The target is a DUF3617 family protein from Methylobacterium aquaticum, and the sequence shown may be only one of its domains.

Target sequence: MIAALALMTTPVLAADPGFVGTWASSSKACKANPNVTGNAAFVIDRAAMYGNEWQCEIKNTVLTGEGGWRVGLACASEGDEYKRRVVWRLVGEKLHQVEGGKIATFTRCAMGDYRGHPKG

The binder is a minibinder of 72 residues.

Starting design: NPFDGLSDSEKQFIVNILIEQISNYQIISSAVSEAKKAAGGKAAEKLEEMEDLSDEKLVDLFTALVAVKNAQ

This is the structural model for those sequences.
């Protein structure tokens, strides 16, 4: 007698890319009020990267290896439009960014820490 | 691996000085240039190879630096 094992598989949901989240330069910056300081949290989702009074559309994303992406951004701030190209690498809860040879490291913020204006 | 061909002491030297110089400079190529001034021999040759890396290679270098530092 062979019992049919009906394995209850949870649906495999497509996960967001690892760069999706709320990010800041430090844990203190995660909770900062963007109306008081420019060093506050920002958001990356599947289609955009934005903070208080600035936003970028993600135009393209190319995988560059393990937890790495090259990303083209079309940005607007204070009425100006400009393009950026960034390289992102996720290591644990840190997102490393290189842009024009300059390194920045962001830490993941808790859900709901972003206190800026919503993306338009 | 940007550290291939180096002894353990040469690797430690390069990692420590690069991390210090990155904390002092906004641009990774500037930090590499400053580290090269302090280095000699094979270490200086490896640092020279790092001066013209693409942004993709620079993030690889930085993650390798952090990994070596964390293993110390």
């Amino acid at each position: 007698m062979i019992a049919a094992l009906a394995l209850m598989t949870t649906p495999v949901l497509a996960a967001d890319p690892g760069f999706v989240g709320t990010w800041a330069s430090s844990s203190k910056a995660c909770k900062a009020n963007p109306n008081v300081t420019g060093n506050a949290a920002f958001v990356i989702d599947r289609a955009a990267m934005y903070g208080n009074e600035w936003q970028c559309e993600i135009k393209n994303t190319v995988l560059t290896g393990e937890g790495g992406w090259r990303v083209g951004l079309a940005c607007a701030s204070e009425g100006d439009e400009y393009k950026r190209r960034v390289v992102w690498r996720l290591v644990g809860e840190k997102l490393h960014q290189v842009e024009g040879g300059k390194i920045a490291t962001f830490t993941r913020c808790a859900m709901g820490d972003y206190r800026g204006h919503p993306k338009g | 691996n940007p550290f291939d061909g180096l002894s353990d002491s040469e690797k430690q030297f390069i990692v420590n000085i690069l991390i210090e110089q990155i904390s002092n400079y906004q641009i990774i190529s500037s930090a590499v240039s400053e580290a090269k001034k302090a280095a000699g021999g094979k270490a200086a040759e490896k640092l020279e190879e790092m001066e013209d890396l693409s942004d993709e290679k620079l993030v690889d270098l930085f993650t390798a630096l952090v990994a070596v530092k964390n293993a110390q």

The site lies mostly on the target's strands, where nonpolar Val87, Val91, Val98 and Ile103 mix with polar residues such as Arg70, Arg89, His96 and Lys102, beside a loop formed by Gly100 and Gly101. Nothing here has been tested at the bench: the structures and all effects on binding are computed.

## Step 1: position 22

The replacement is leucine in place of Ile22, a residue of the binder's first helix that grazes the target's Ile103. With it, the binder is expected to bind less tightly. Leu22 keeps no steady contact with the target, perhaps because its different branching withdraws it from Ile103.

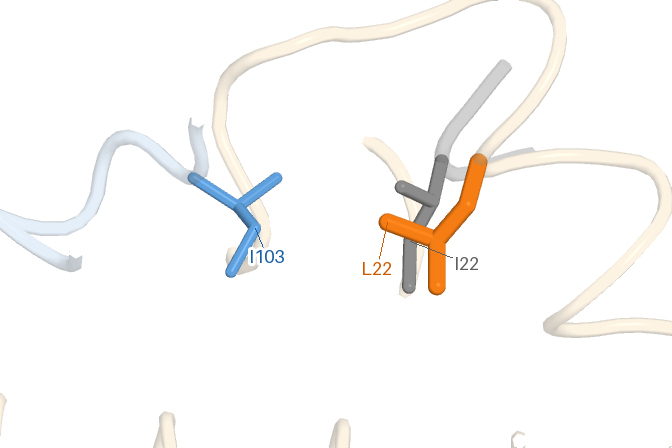
Leucine (orange) in place of Ile22 (gray), with the target's Ile103 (blue). Throughout, dashed lines are the polar contacts of just the one model drawn; the text goes by what most predictions agree on, which may be fewer bonds.

## Step 2: positions 56 and 63

The binder's fourth helix takes glutamine in place of Glu56 and serine in place of Thr63. Glu56 rests against the target's Thr64 and Val87 and forms a salt bridge with Arg70, while Thr63 lies against Arg89. When modeled, the pair appears to impair binding severely. No reliable bound arrangement emerges. Losing the charge that pairs with Arg70 may matter, but the replacements cannot be separated here.

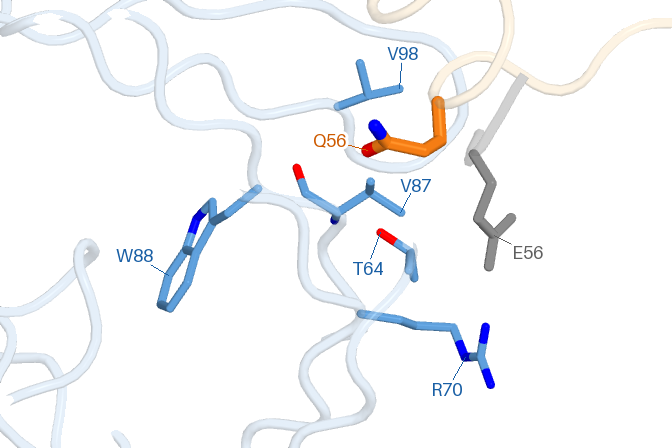
Glutamine in place of Glu56, overlaid on the earlier pose, near the target's Thr64, Arg70 and Val87.

## Step 3: positions 55 and 62

The same helix takes glutamate in place of Asp55 and tyrosine in place of Phe62. Asp55 touches the target's Val87, Val98 and Gly100 and hydrogen-bonds to the backbone of Gly100 and Gly101. Phe62 sits against His96 and Ile103. Computationally, this variant binds far less favorably than the running best. Its placement is uncertain: glutamate may overreach the glycine loop, or the tyrosine hydroxyl may fit poorly.

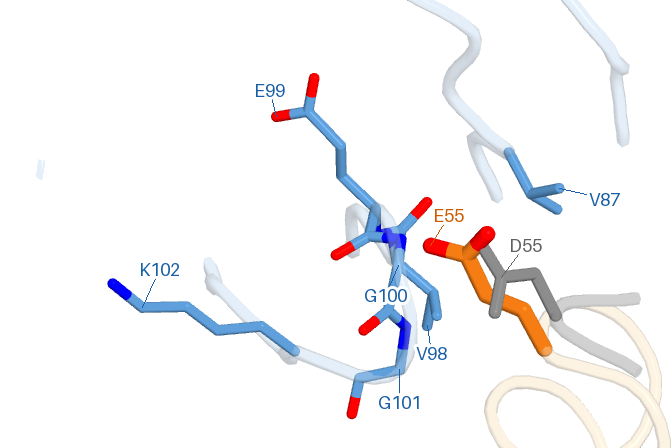
Glutamate in place of Asp55, overlaid on the earlier pose, near the target's Val98, Gly100 and Gly101.

## Step 4: position 58

The replacement is isoleucine in place of Leu58, which meets the target's Val98 from the fourth helix. The predicted call is better. Ile58 keeps that contact and adds Gly101, suggesting that branching nearer the backbone fits the space beside the loop more closely. This variant becomes the running best.

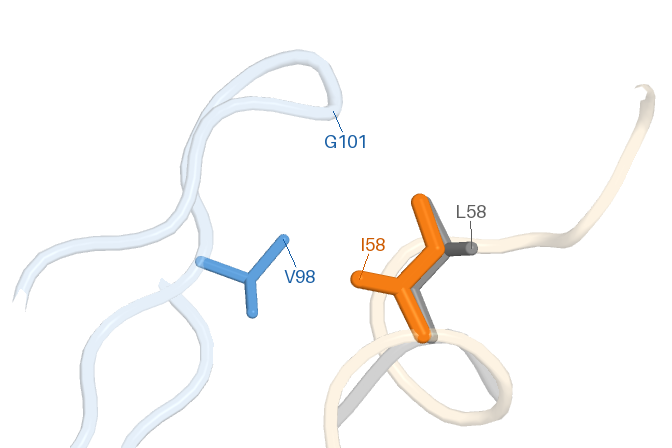
Isoleucine in place of Leu58, with the target's Val98 and Gly101.

## Step 5: position 27

The loop after the binder's first helix takes threonine in place of Ile27, which leans on the target's Lys102. With this replacement, the binder is expected to bind much less tightly. It finds no dependable position on the target. The stem of a lysine is hydrocarbon, and a smaller, polar neighbor probably covers it less well.

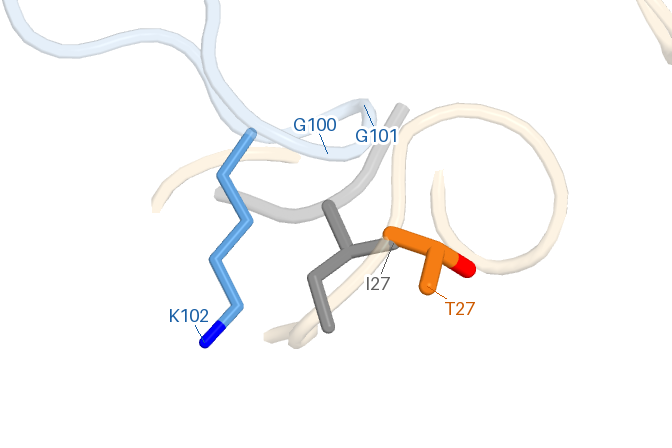
Threonine in place of Ile27, with the target's Gly100, Gly101 and Lys102.

## Step 6: positions 58 and 63

This step puts leucine in place of Ile58 and aspartate in place of Thr63. Ile58 contacts the target's Val98 and Gly101, and Thr63 now only brushes Arg89, Val91 and His96. In the model, the combination appears to weaken binding greatly. The complex is poorly defined. Besides undoing step 4, the variant brings a charge toward nonpolar Val91, which may be costly despite the nearby arginine.

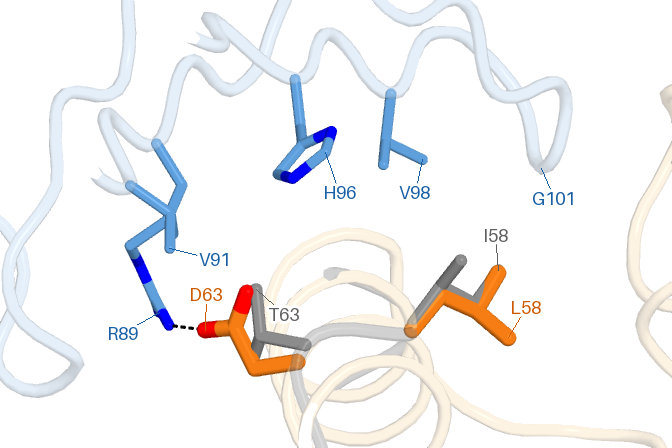
Aspartate in place of Thr63 and leucine in place of Ile58, with the target's Arg89, Val91, Val98 and Gly101.

## Step 7: positions 28 and 62

The replacements are valine in place of Ile28 and leucine in place of Phe62. Ile28, in the second helix, makes a backbone-to-backbone hydrogen bond with the target's Gly101 and touches Ile103. Phe62 contacts His96 and Ile103. Computed binding compares very unfavorably with the running best. No convincing pose results. Both side chains shrink, possibly leaving Ile103 poorly covered, though either could be responsible.

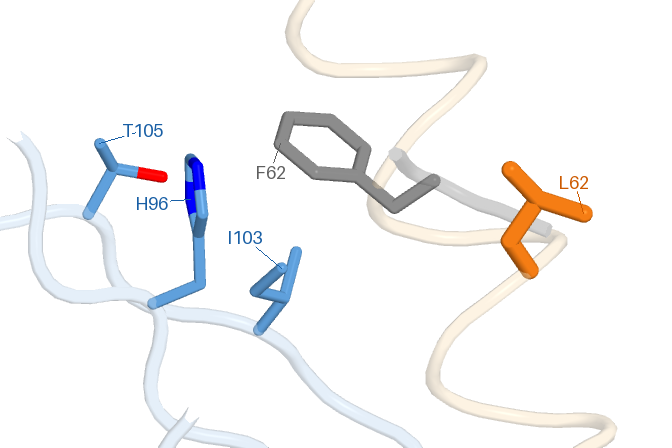
Leucine in place of Phe62, with the target's His96, Ile103 and Thr105.

## Step 8: positions 21 and 58

The binder takes leucine in place of Gln21, a first-helix residue with no lasting target contact, and leucine in place of Ile58, which meets the target's Val98 and Gly101. The predicted call is worse. Leu21 also stays clear of the target, and Leu58 only skims its partners, although the binder's Asp55 gains contact with Gly100 and its Thr63 settles against Val91. Looser packing at 58 would agree with step 4, but Leu21 may contribute.

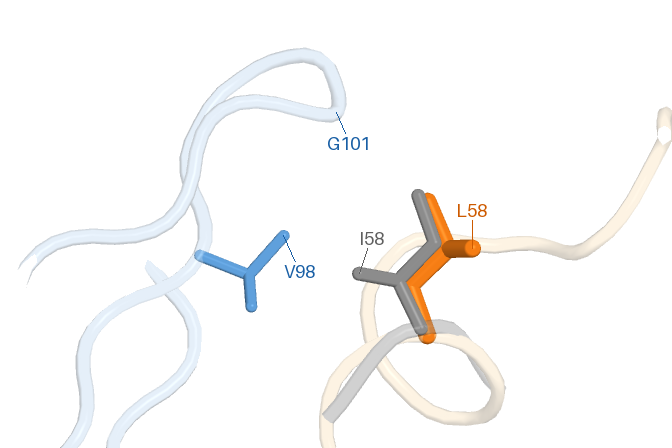
Leucine in place of Ile58, with the target's Val98 and Gly101.

## Step 9: position 60

The fourth helix takes serine in place of Asp60, the salt-bridge partner of the target's Arg89. With serine, the binder is expected to bind less tightly. Ser60 hydrogen-bonds to the target's Glu66 instead, a neutral side chain's bond that apparently does not repay the lost charge pair.

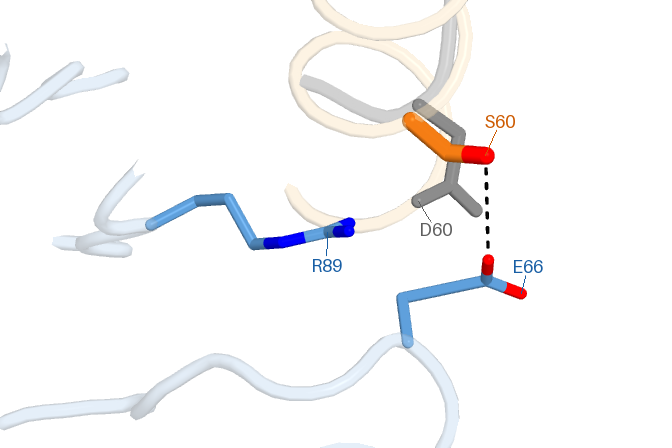
Serine in place of Asp60, with the target's Glu66 and Arg89.

## Step 10: position 26

The replacement is phenylalanine in place of Gln26, a binder loop residue that lies along the target's Lys102 and shares a backbone hydrogen bond with Ile103. As modeled, it appears to impair binding. The backbone bond survives but the Lys102 contact goes, so a flexible, polar side chain may follow the lysine better than a rigid ring.

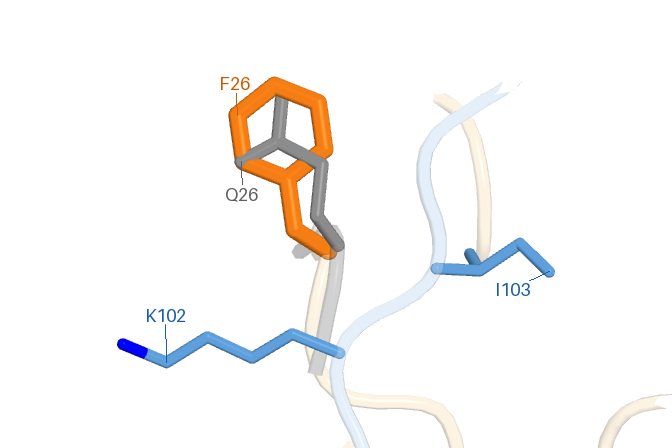
Phenylalanine in place of Gln26, with the target's Lys102 and Ile103.

## Step 11: position 25

The first helix takes glycine in place of Tyr25, which has no steady contact with the target. Computationally, this binder compares unfavorably with the running best. Gly25 grazes the target's Lys102, and the binder's Ile27 and Glu56 gain contacts with Gly101 and Thr64 respectively. However, Gln26 loses both its Lys102 contact and its backbone bond to Ile103. Glycine's flexibility probably unsettles the adjoining loop.

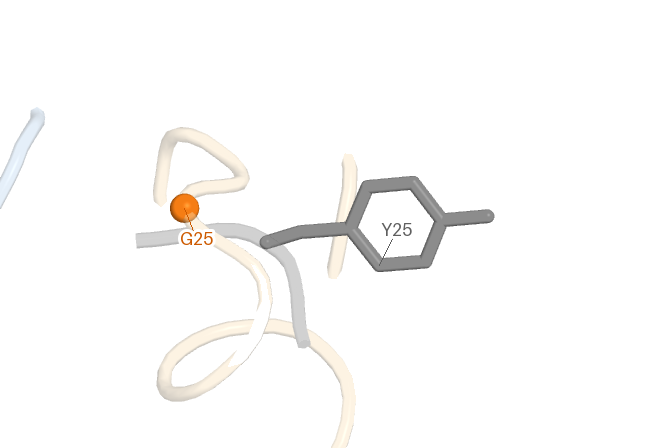
Glycine in place of Tyr25, with no target residue close enough to be drawn.

## Step 12: positions 55 and 62

Glutamate in place of Asp55 and tyrosine in place of Phe62 are now tried alongside Ile58. Asp55 touches the target's Val87 and Val98 and bonds to the glycine loop, while Phe62 meets His96 and Ile103. The predicted call is far worse. As in step 3, the pose is unresolved, and the separate effects of the two replacements remain unknown.

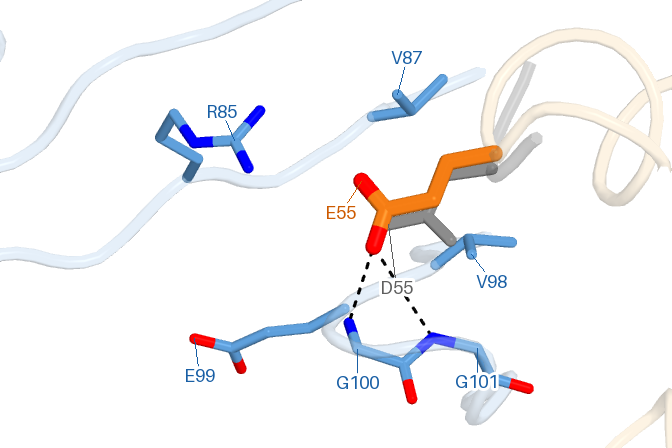
Glutamate in place of Asp55, with the target's Val87, Val98, Gly100 and Gly101.

## Step 13: position 63

The replacement is asparagine in place of Thr63, which lightly touches the target's Arg89, Val91 and His96. With asparagine, the binder is expected to bind far less tightly. No trustworthy complex is obtained. A polar amide may be a poor neighbor for Val91, and it lacks threonine's methyl group.

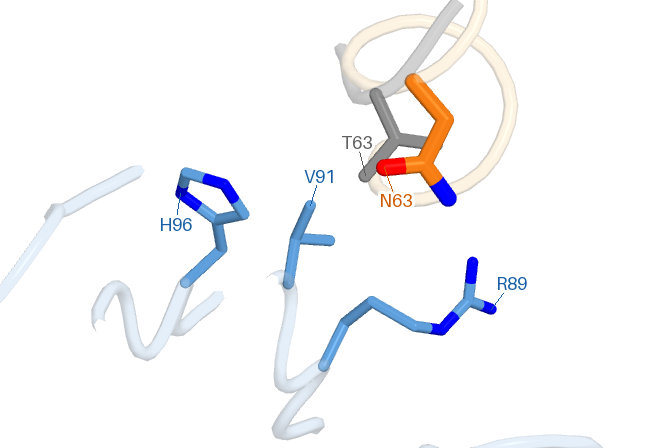
Asparagine in place of Thr63, overlaid on the earlier pose, near the target's Arg89, Val91 and His96.

## Step 14: position 63

This step puts serine in place of Thr63, at the same light contact with the target's Arg89, Val91 and His96. The modeled replacement appears to weaken binding. Ser63 still brushes Arg89 and Val91 but loses His96. Since serine retains the hydroxyl and drops the methyl, the nonpolar part of threonine seems to be useful.

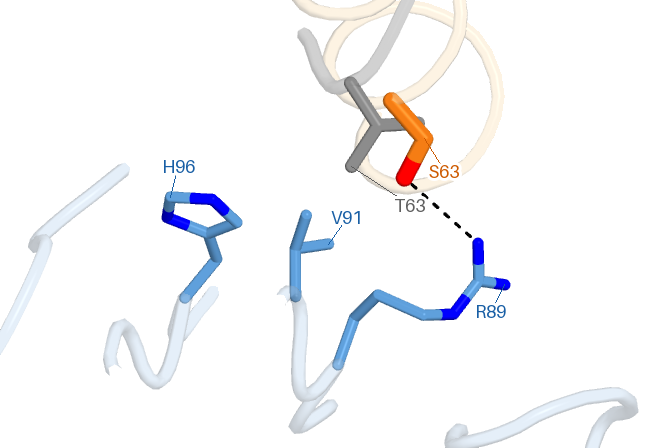
Serine in place of Thr63, with the target's Arg89, Val91 and His96.

## Step 15: positions 55 and 60

The binder takes glutamate in place of Asp55 and asparagine in place of Asp60. The old residues bond to the target's glycine loop and pair with its Arg89, respectively. Computed binding is much less favorable than for the running best. No well-defined pose is found, plausibly because both polar anchors are disturbed, one lengthened and the other neutralized.

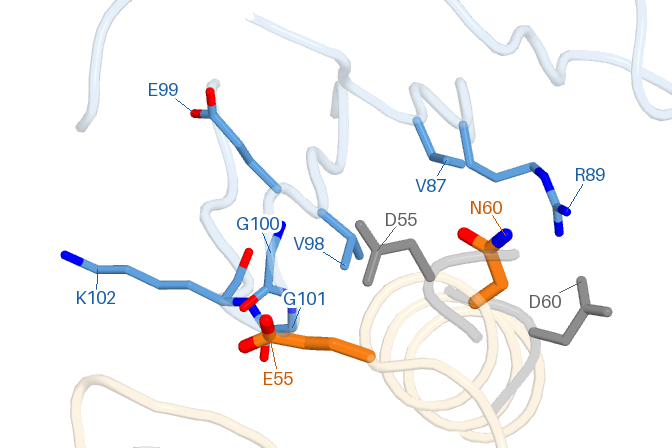
Glutamate in place of Asp55 and asparagine in place of Asp60, overlaid on the earlier pose, near the target's Arg89, Gly100 and Gly101.

## Step 16: positions 26 and 55

The replacements are asparagine in place of Gln26, which contacts the target's Lys102 and Ile103, and serine in place of Asp55, which meets Val87, Val98 and the glycine loop. The predicted call is far worse. The binder cannot be placed with confidence. Both side chains are shorter, and either may fall short of its partners.

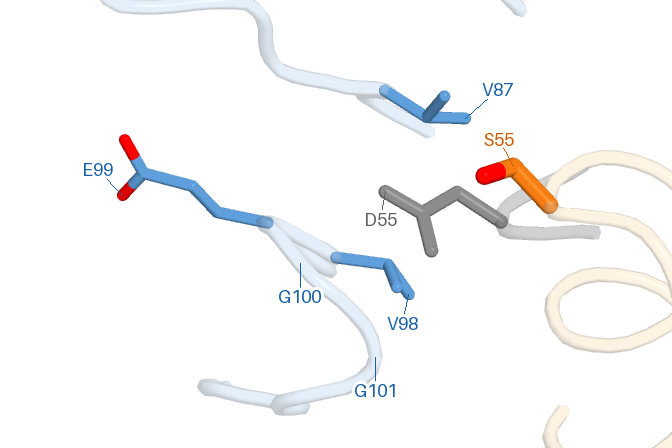
Serine in place of Asp55, overlaid on the earlier pose, near the target's Val98, Gly100 and Gly101.

## Step 17: positions 28 and 63

This step puts methionine in place of Ile28 and valine in place of Thr63. Ile28 bonds through its backbone to the target's Gly101 and touches Ile103, while Thr63 skims Arg89, Val91 and His96. With both replacements, the binder is expected to bind more tightly.

Met28 preserves the old contacts, and Val63 packs against Val91. The binder's Ile22 and Ile58 now also press on Ile103, and its Asp55 on Gly100. Valine exchanges threonine's hydroxyl for a methyl, which would suit Val91 and fit the other results at 63, but neither replacement is tested alone. The pair is carried forward in the new running best.

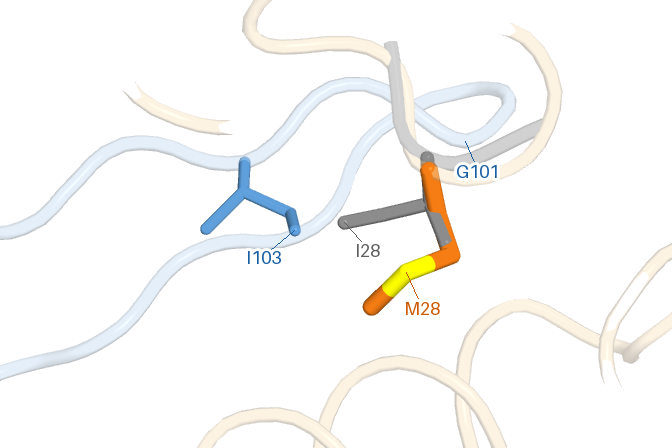
Methionine in place of Ile28, with the target's Gly101 and Ile103.

## Step 18: position 55

The single replacement is serine in place of Asp55, which touches the target's Val87, Val98 and Gly100 and hydrogen-bonds to the backbone of Gly100 and Gly101. In the model, it appears to impair binding severely. No credible pose remains. Together with the glutamate-containing variants, this suggests that the loop needs a carboxylate at aspartate's reach, although only serine is tested alone.

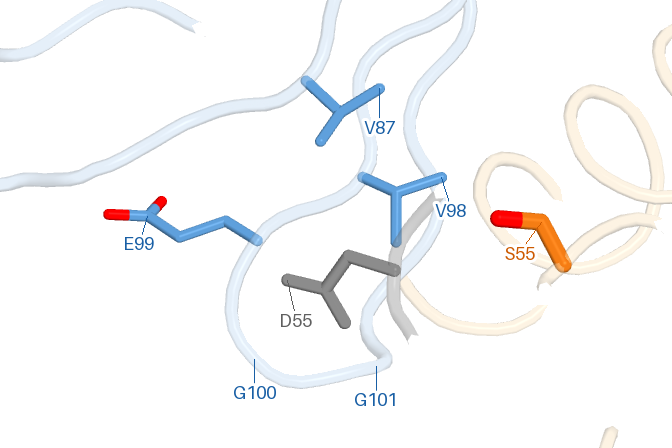
Serine in place of Asp55, overlaid on the earlier pose, near the target's Val87, Gly100 and Gly101.

## What the target asks of a binder

The best design overall comes from step 17 and differs from the start by Met28, Ile58 and Val63. It is predicted to bind far better than the starting design, with a confidently modeled interface.

Final design: NPFDGLSDSEKQFIVNILIEQISNYQIMSSAVSEAKKAAGGKAAEKLEEMEDLSDEKIVDLFVALVAVKNAQ

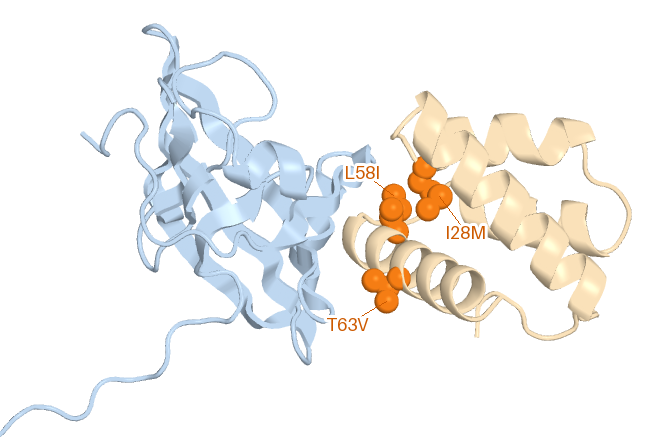
The final complex, with the target pale blue, the binder pale orange and the side chains that differ from the start as orange spheres.

The predictions favor a fourth helix with well-placed acidic side chains. The binder's Asp55 engages the target's glycine loop, and Asp60 pairs with Arg89. Glu56 pairs with Arg70, though its contribution is not isolated.

Among these anchors, the predictions favor close nonpolar packing: isoleucine at binder position 58 against the target's Val98, Gly101 and Ile103, and valine at 63, in company with Met28, against Val91. The binder's Val59, never varied, meets Val87, Arg89 and Val98, and its Phe62 covers His96 and Ile103. In the binder's other contact region, Ile22 and Met28 meet Ile103, Gln26 and Ile27 lie against Lys102, and the backbone at 26 and 28 bonds to the target's backbone.

The predictions argue against serine at binder positions 55 or 60, serine or asparagine at 63, leucine at 22 or 58, threonine at 27 and phenylalanine at 26. They also disfavor glycine at 25, where a residue with no steady target contact appears to support a neighbor that has one.